# Minibinder variants against an Acinetobacter LprI-like protein

The target is the lysozyme inhibitor LprI-like N-terminal domain-containing protein from Acinetobacter.

Target sequence: MKKFVLIGCSYFLLFFFPTTSFAQVCDAQNLECGKKQFTILQNEVKQKYQQLRTKLTTNQKKNLQYSQLTWMNQRDVTCGREIDKSNAVGCHLNALQTRNTWLDTQISMCKEQTCQTIALDR

Starting minibinder sequence: SYEDLSPEEKEYVKELMEVGGKEVKKFVKEAKKMLAEGWTAEQIRKEMAEPYAKVRQYLEELAQVPDLPEEIAELVEEAIDLFVEIMA

This is the structural model for those sequences.
């Protein structure tokens, strides 16, 4: 069984707790909807980042930490740092979704005993 | 490794540790204080947007320095973890 199936259960559990209103595509001018979706995706990134860290060696943890910092910096360069504006919120949501997917991939590729496939280019 | 750096690179790293280390310490202190006072991550991001920009650059550079003194290395690790907690 691949880990992405088990991650699907965790992600599926959140989906099962009728949070579908947070999964809806927000209207570009609905800042409140975008901020709620941002909070959800941000918490998922944090959760998966910490989950991945528990499986890593000391050197891999440092590499992941740097990858996370670099990703956040590139997101802020691309989208701007302020999410309170409708022109930025969609950019931030997309970046968070992309990072969530990347973290899921790293977790699923990480074997129970060792993690040998952490990519540093993202 | 640090020993492989040119004299110019060593001088840059010395300034980076001195100036950047001080600014990173300020960030950590302020962010921890705001978290303890009950500020949300969104509120902290807004308040620290300008100083955060410079600190993030310092963290990126410091994280690449080989053989950082242990105190600075621990500070950088703590600062990035805090940054990830607030800014992810």
């Amino acid at each position: 069984m691949k880990k992405f199936v088990l991650i699907g259960c965790s992600y599926f559990l959140l989906f099962f707790f009728p949070t579908t209103s947070f999964a809806q595509v927000c209207d570009a001018q609905n800042l409140e909807c975008g901020k709620k979706q941002f909070t959800i995706l941000q918490n998922e990134v944090k959760q998966k980042y910490q989950q991945l860290r528990t499986k890593l060696t000391t050197n891999q943890k440092k590499n992941l930490q740097y990858s996370q910092l670099t990703w956040m910096n590139q997101r802020d360069v691309t989208c701007g740092r302020e999410i309170d504006k409708s022109n930025a919120v969609g950019c931030h949501l997309n970046a968070l979704q992309t990072r969530n997917t990347w973290l899921d991939t790293q977790i699923s590729m990480c074997k129970e005993q060792t993690c040998q496939t952490i990519a540093l280019d993202r | 490794s640090y020993e492989d750096l040119s004299p110019e690179e060593k001088e840059y790293v010395k300034e980076l540790m001195e100036v950047g280390g001080k600014e990173v310490k300020k960030f950590v202190k302020e962010a921890k204080k705001m978290l303890a006072e009950g500020w949300t991550a969104e509120q902290i991001r807004k308040e620290m947007a300008e100083p955060y920009a410079k600190v993030r650059q310092y963290l990126e550079e410091l994280a690449q320095v080989p053989d950082l003194p242990e105190e600075i290395a621990e500070l950088v690790e703590e600062a990035i973890d805090l940054f990830v907690e607030i800014m992810a």

All structures and binding changes described here are computational predictions, not measurements.

## Design 1: Q64A+E85Q

For Q64A+E85Q, the model expects binding to fall relative to the starting design. The mutations remove an amide from the binder's helix 2 and a negative charge from its helix 3. Neither sequence can be placed reliably on the target, so contacts cannot explain the decline. The starting design remains the current lead.

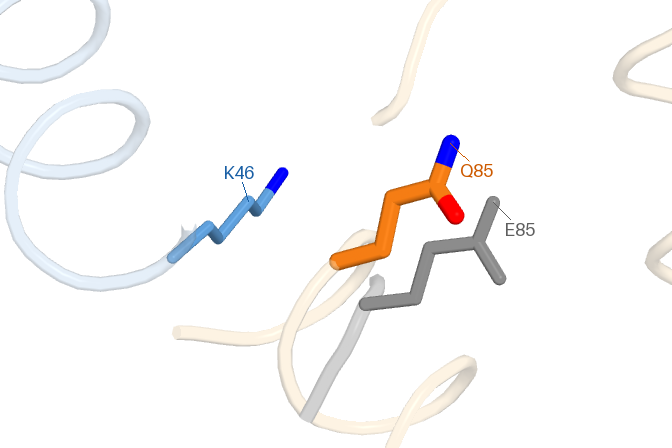
Binder mutation E85Q and target K46, with the old side chain in gray, the new one in orange and the target in blue. These views use one predicted model apiece and draw its polar contacts as dashes; the discussion ignores those that don't recur across predictions.

## Design 2: E60I+A88T

As a result of E60I+A88T, a great deal of predicted affinity is gained, and the binder now has a defined pose. On helix 2, I60 lies against target Y66 and L69, a nonpolar surface that plausibly suits isoleucine better than charged glutamate. At the binder's C-terminus, T88 nestles against target V45, K46 and W71, with a backbone hydrogen bond to R75. Either mutation may drive the gain, and both pass into the current lead.

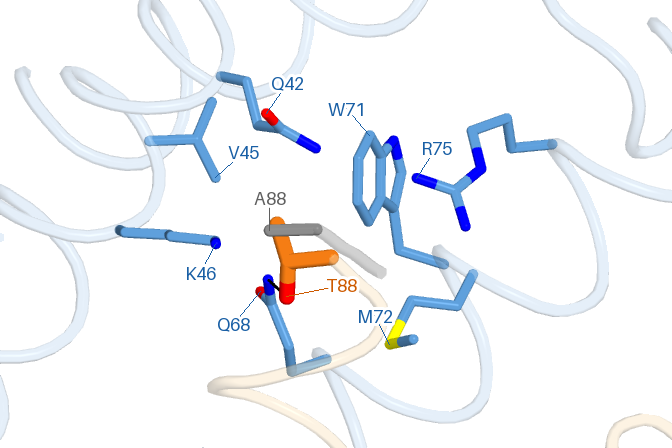
A88T among target Q42, V45, K46, Q68, W71, M72 and R75.

## Design 3: R56K+I60V

The predicted effect of R56K+I60V on binding is neutral. Lysine at binder position 56 does what arginine does, forming a salt bridge with target D76 while touching and hydrogen bonding to N73. The shorter V60 loses target Y66 but still reaches L69. Both mutations conserve side-chain character, which may explain the tolerance. The current lead is unchanged.

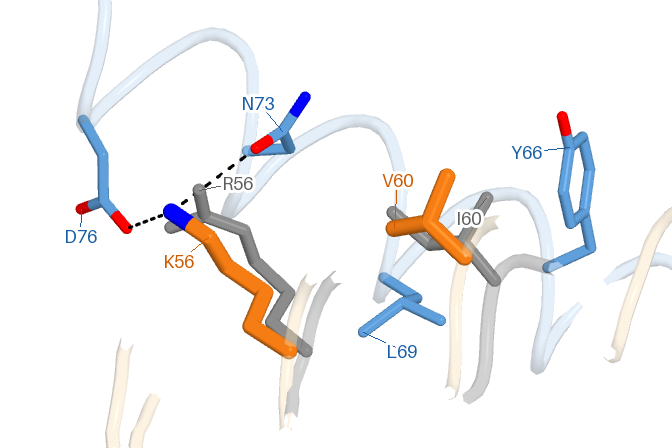
R56K+I60V with target Y66, L69, N73 and D76.

## Design 4: R56Y+I60Y

For the R56Y+I60Y variant, the computed affinity holds steady. Binder Y56 gives up target N73 and the salt bridge, but covers L69 and M72 and hydrogen bonds to D76. Binder Y60 meets target T70 instead of Y66 and L69. Elsewhere, binder A49 loses its backbone hydrogen bond to target R81. New nonpolar contact at position 56 may offset the losses. Neither tyrosine is kept.

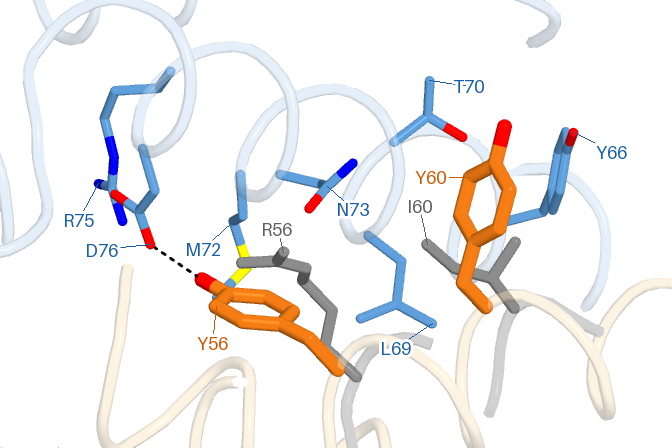
R56Y+I60Y with target Y66, L69, T70, M72, N73 and D76.

## Design 5: E77Y+E85Q

The modelled consequence of E77Y+E85Q is preserved binding. Both helix 3 positions keep their backbone hydrogen bonds, 77 to target Q65 and 85 to target K46, and the new ring also leans on target K62 and Q65. Binder I60 and A63 gain contacts while T88 loses one. Neither glutamate's charge appears essential, and the current lead stands.

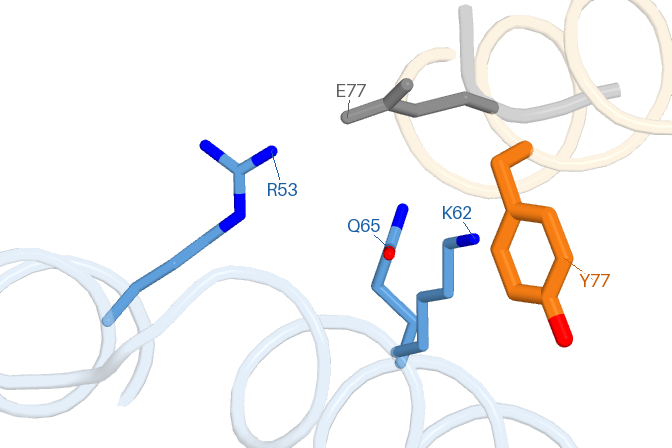
E77Y with target R53, K62 and Q65.

## Design 6: L59N+Q64Y

Swapping in L59N+Q64Y is predicted to leave a far weaker binder, and the pair is dropped. Local contacts offer little explanation: binder Y64 touches and hydrogen bonds to target Y66 as glutamine does, and N59 engages target L69 more than leucine does. Farther away, binder Y52 loses target D76 and binder F83 loses target M72. Asparagine is polar and a poor helix former, so it may unsettle helix 2.

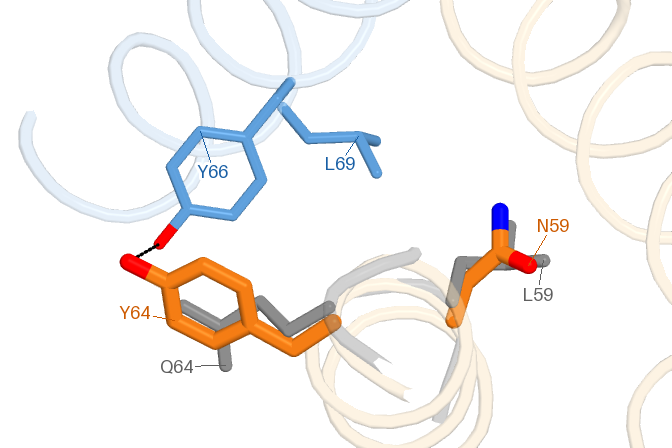
L59N+Q64Y beside target Y66 and L69.

## Design 7: M87F+T88G

For M87F+T88G, the model expects binding to fall. Both binder positions retain their backbone hydrogen bonds to target R75, but glycine has no side chain to set against target V45, K46 and W71. That vacancy is the likeliest cause, although the effect of M87F cannot be separated from it. The current lead stays as it is.

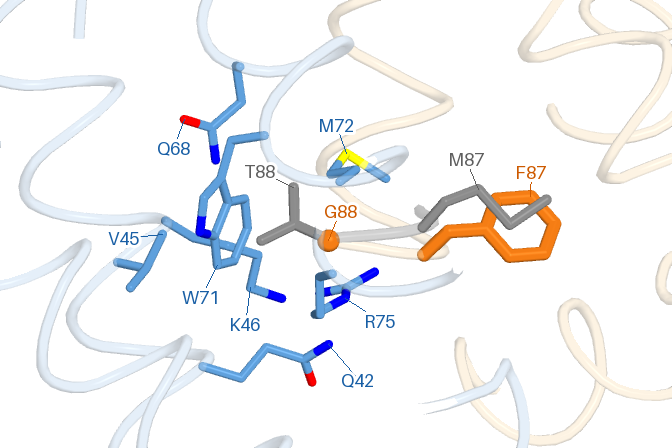
M87F+T88G with target V45, K46, Q68, W71 and R75.

## Design 8: R45Y+I80V

As a result of R45Y+I80V, predicted affinity is lost. On helix 2, R45 only grazes the target, whereas Y45 hydrogen bonds to target D76 and rests on R81 and I83. On helix 3, V80 keeps isoleucine's partners, target Q65 and L69. However, target R81 loses its bond to binder A49 and now lies near binder R56, where repulsion between positive charges may outweigh the added contacts. Neither mutation is retained.

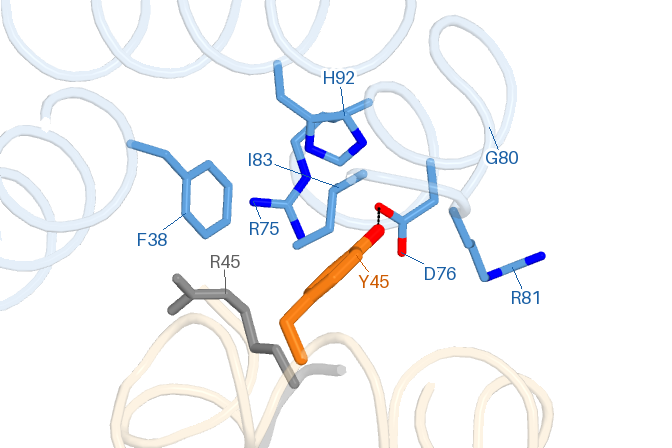
R45Y with target R75, D76, R81 and I83, the old binder overlaid on the new pose.

## Design 9: R45Y+I86W

The computed effect of R45Y+I86W on binding is negative. Here Y45 merely brushes the target, and binder position 86 has no lasting contact as either residue. Binder A49 again loses target R81, and binder Y52 parts from target D76. The repeated decline casts suspicion on R45Y, though it is accompanied each time by another mutation. The current lead is unchanged.

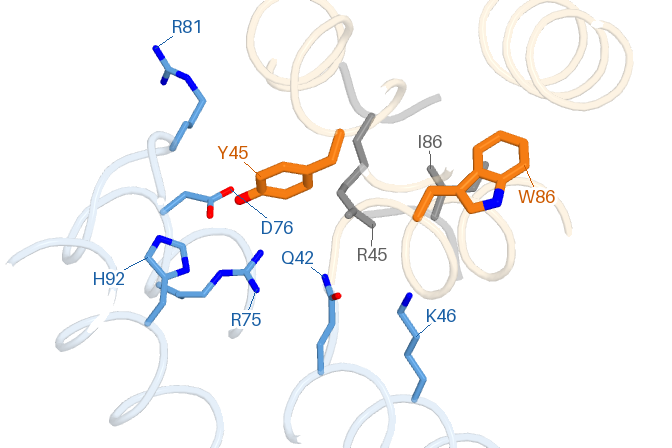
R45Y+I86W with target Q42, K46, R75, D76, R81 and H92.

## Design 10: Y52Q+I80R

For the Y52Q+I80R variant, the predicted affinity declines sharply. Binder Y52 on helix 2 lies against target D76 and R81 and hydrogen bonds to D76, while glutamine scarcely reaches either. Binder R80 hydrogen bonds to target Q65 but brings a charged side chain against nonpolar L69, and binder Q64 loses its packing against target Y66. The missing ring or the added charge could be responsible, and both mutations are set aside.

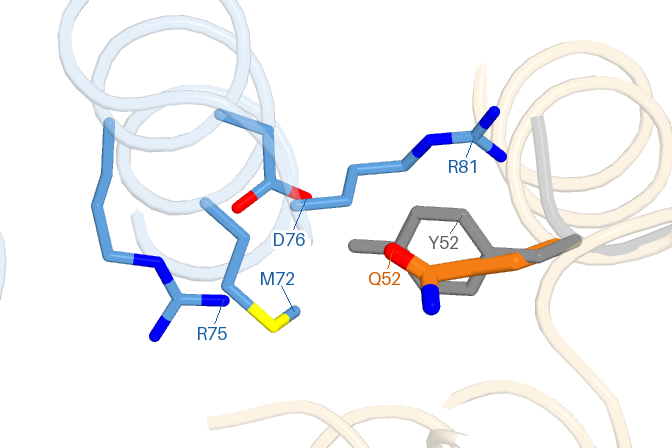
Y52Q with target M72, R75, D76 and R81.

## Design 11: Y52F+A73K

The expected consequence of Y52F+A73K is preserved binding, so the current lead stands. Without the hydroxyl, binder F52 cannot hydrogen bond to target D76, and it makes no persistent target contact. Binder position 73 stays off the interface. The tyrosine's contacts thus seem dispensable, which suggests that design 10 suffers from I80R or from some other cost of glutamine at 52.

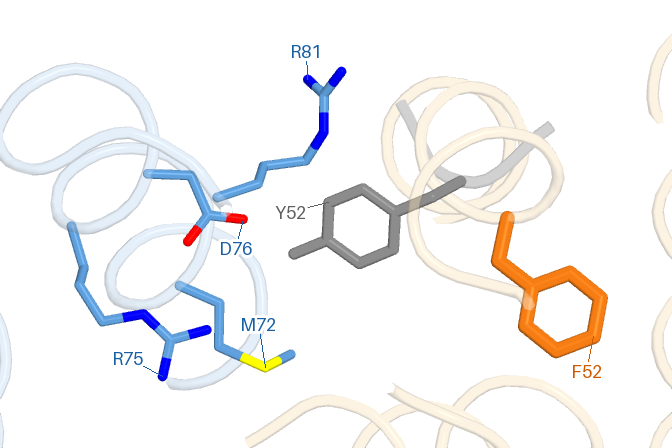
Y52F with target M72, R75, D76 and R81.

## Design 12: S1M+V76I

Swapping in S1M+V76I is predicted to leave an equally good binder. Neither the binder's N-terminal residue nor position 76 on helix 3 engages the target consistently, before or after mutation, so the added nonpolar bulk presumably has nothing to offer the interface. Neither change is carried forward.

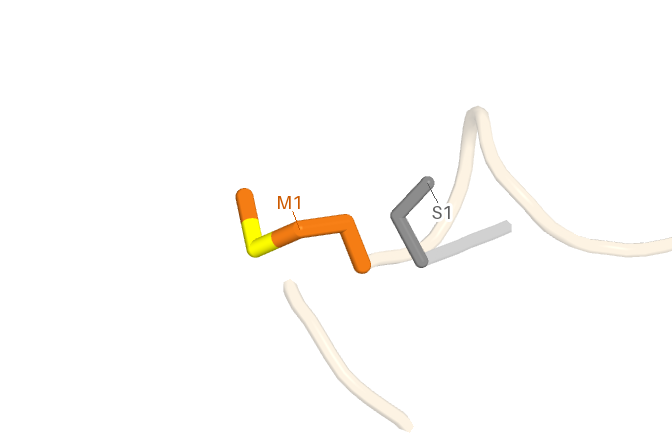
S1M, with no target residue near enough to be drawn.

## Design 13: F83V+M87F

For F83V+M87F, the model expects binding to rise, and this design becomes the current lead. On helix 3, the smaller V83 releases target L69 but keeps M72, while F87 preserves the backbone hydrogen bond to target R75. The new contacts appear on helix 2: binder Y52 shifts its packing from target D76 to M72, and binder Q57 hydrogen bonds to target N73.

Less bulk at 83 may let the neighboring helix settle against the target. M87F may also contribute, since T88G could mask a benefit in design 7.

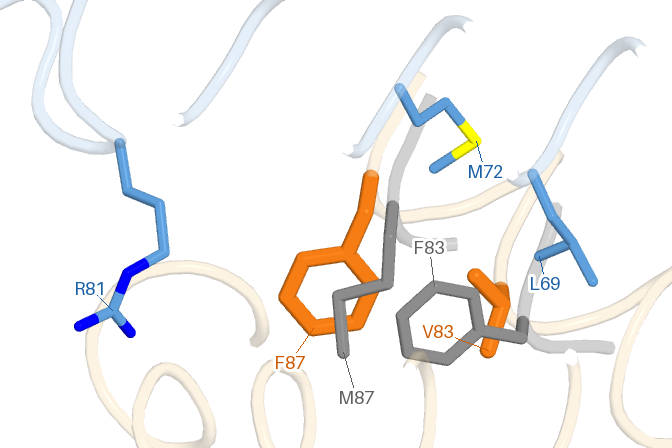
F83V+M87F with target L69, M72 and R81.

## Design 14: V84E+F87Q

As a result of V84E+F87Q, modelled affinity is lost. Binder V84 sits against target Y49 and Q68, whereas E84 turns to target Q42 and M72 and forms a salt bridge with R75. Binder Q87 hydrogen bonds to target R75, D76 and the R81 backbone. The pose shifts, breaking the salt bridge between binder K46 and target D84 and separating binder Y52 from target M72. The new polar bonds apparently fail to repay these losses and the cost of shedding water. The pair is not kept.

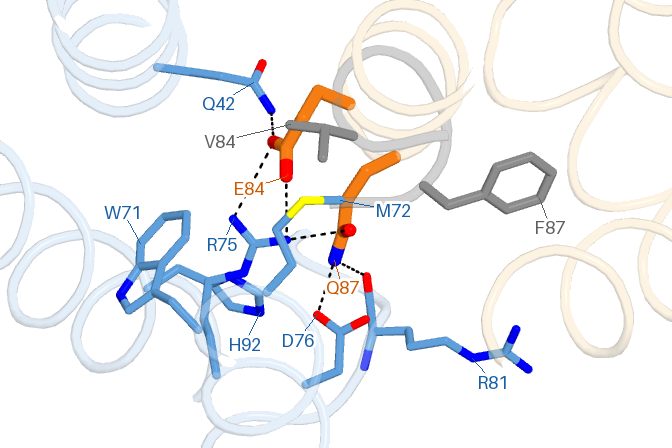
V84E+F87Q with target Q42, M72, R75, D76 and R81, the old binder overlaid on the new pose.

## Design 15: A41H+R56L

The predicted effect of A41H+R56L on binding is positive, and both mutations join the current lead. Leucine forfeits arginine's salt bridge with target D76 and hydrogen bond to N73, but fits against target L69, M72 and N73. Binder Y52 regains its packing against target D76, and binder E77 gains a hydrogen bond to target Q65.

As in design 4, nonpolar contact seems able to replace the charge pair. Binder H41 on helix 2 only skims target K46, making leucine the likelier contributor, though neither mutation is tested alone.

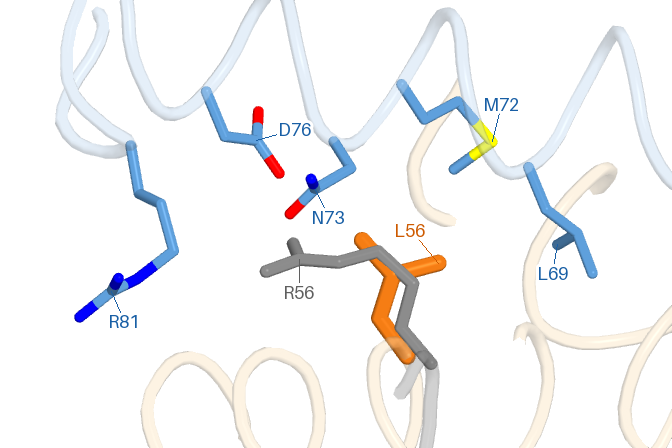
R56L with target L69, M72, N73, D76 and R81.

## Design 16: D81T+T88Y

For the D81T+T88Y variant, the computed affinity declines steeply. Binder position 81 loses only a glancing contact with target Q65. In the current lead, T88 fits against target V45, K46 and W71 and hydrogen bonds to Q68 and, through the backbone, R75. Tyrosine instead lies along target Q42, K46 and Q68, with a backbone bond to Q42. The ring is probably too large for threonine's niche, and both mutations are dropped.

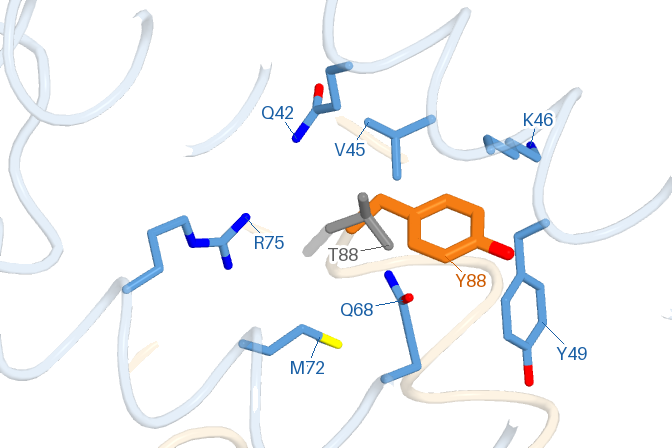
T88Y with target Q42, V45, K46, Y49, Q68 and R75.

## Design 17: L56V+V84N

The predicted consequence of L56V+V84N is weakened binding. The shorter binder V56 loses target M72 and hardly reaches L69 and N73. Binder N84 stays against target Y49 and Q68 and adds a hydrogen bond to Q68, but binder T88 loses its own bond to that residue. Thinner packing with no net gain in hydrogen bonding may explain the result. The current lead stands.

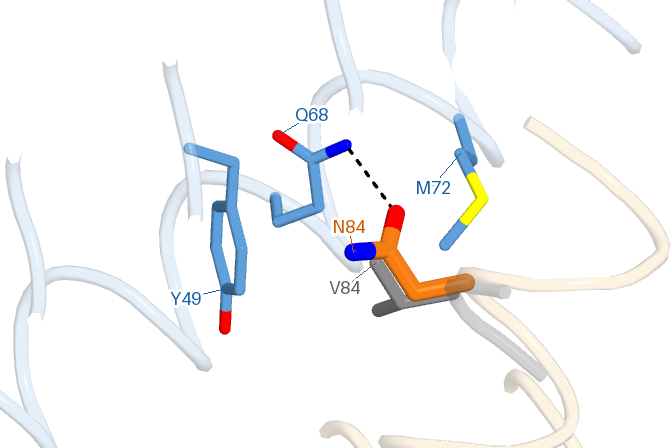
V84N with target Y49, Q68 and M72.

## Design 18: I86T+F87P

Swapping in I86T+F87P is expected to leave a much weaker binder. Proline lacks a backbone NH and may distort the end of helix 3, and position 87 loses its hydrogen bond to target R75. The pose shifts, bringing binder T86 to target T39 and N43, while binder Y52, L56 and I60 lose target M72, L69 and T70, respectively. Neither mutation is kept.

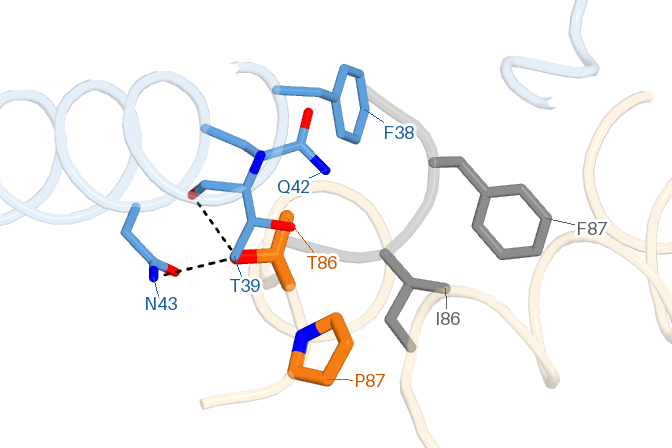
I86T+F87P with target F38, T39, Q42 and N43, the old binder overlaid on the new pose.

## The final design

Design 15 ranks best overall, carrying A41H+R56L+E60I+F83V+M87F+A88T. It is predicted to bind far better than the starting design, through a confidently modelled interface.

Final sequence: SYEDLSPEEKEYVKELMEVGGKEVKKFVKEAKKMLAEGWTHEQIRKEMAEPYAKVLQYLIELAQVPDLPEEIAELVEEAIDLVVEIFT

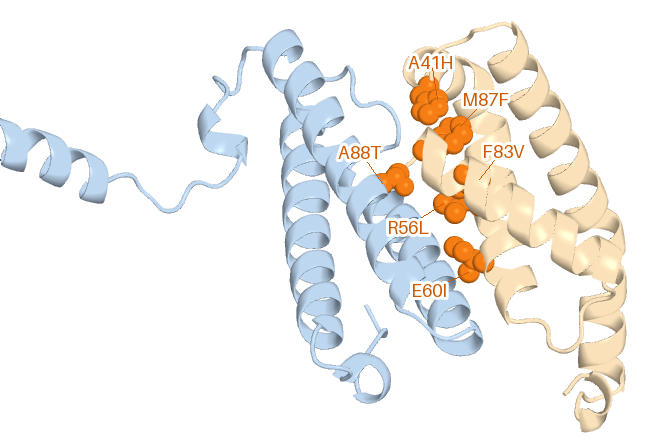
The final complex, with the target in pale blue, the binder in pale orange and side chains that differ from the start as orange spheres.

## What this target wants from a binder

The predictions favor nonpolar side chains of moderate size along the target's helical stretch from Q65 to N73. Because the mutations come in pairs, preferences at single positions are inferences. On binder helix 2, leucine suits position 56, where valine seems too short, and isoleucine suits 60, where valine and tyrosine appear tolerated. On helix 3, I80, V83 and V84 continue this surface. At position 88 the predictions favor threonine, compact enough to fit against target V45 and W71 and polar enough to hydrogen bond to Q68.

Around this core, binder Y52, Q57, Q64 and E77 supply hydrogen bonds, although phenylalanine serves at 52 and tyrosine at 77. Binder K46 pairs with target D84, and binder positions 87 and 88 hold target R75 through backbone hydrogen bonds.

The predictions disfavor designs with charge at binder position 80 or 84, glycine or a large ring at 88, proline at 87, asparagine at 59 or tyrosine at 45. Extra hydrogen bonds and salt bridges bring no predicted benefit here when they come at the expense of nonpolar packing.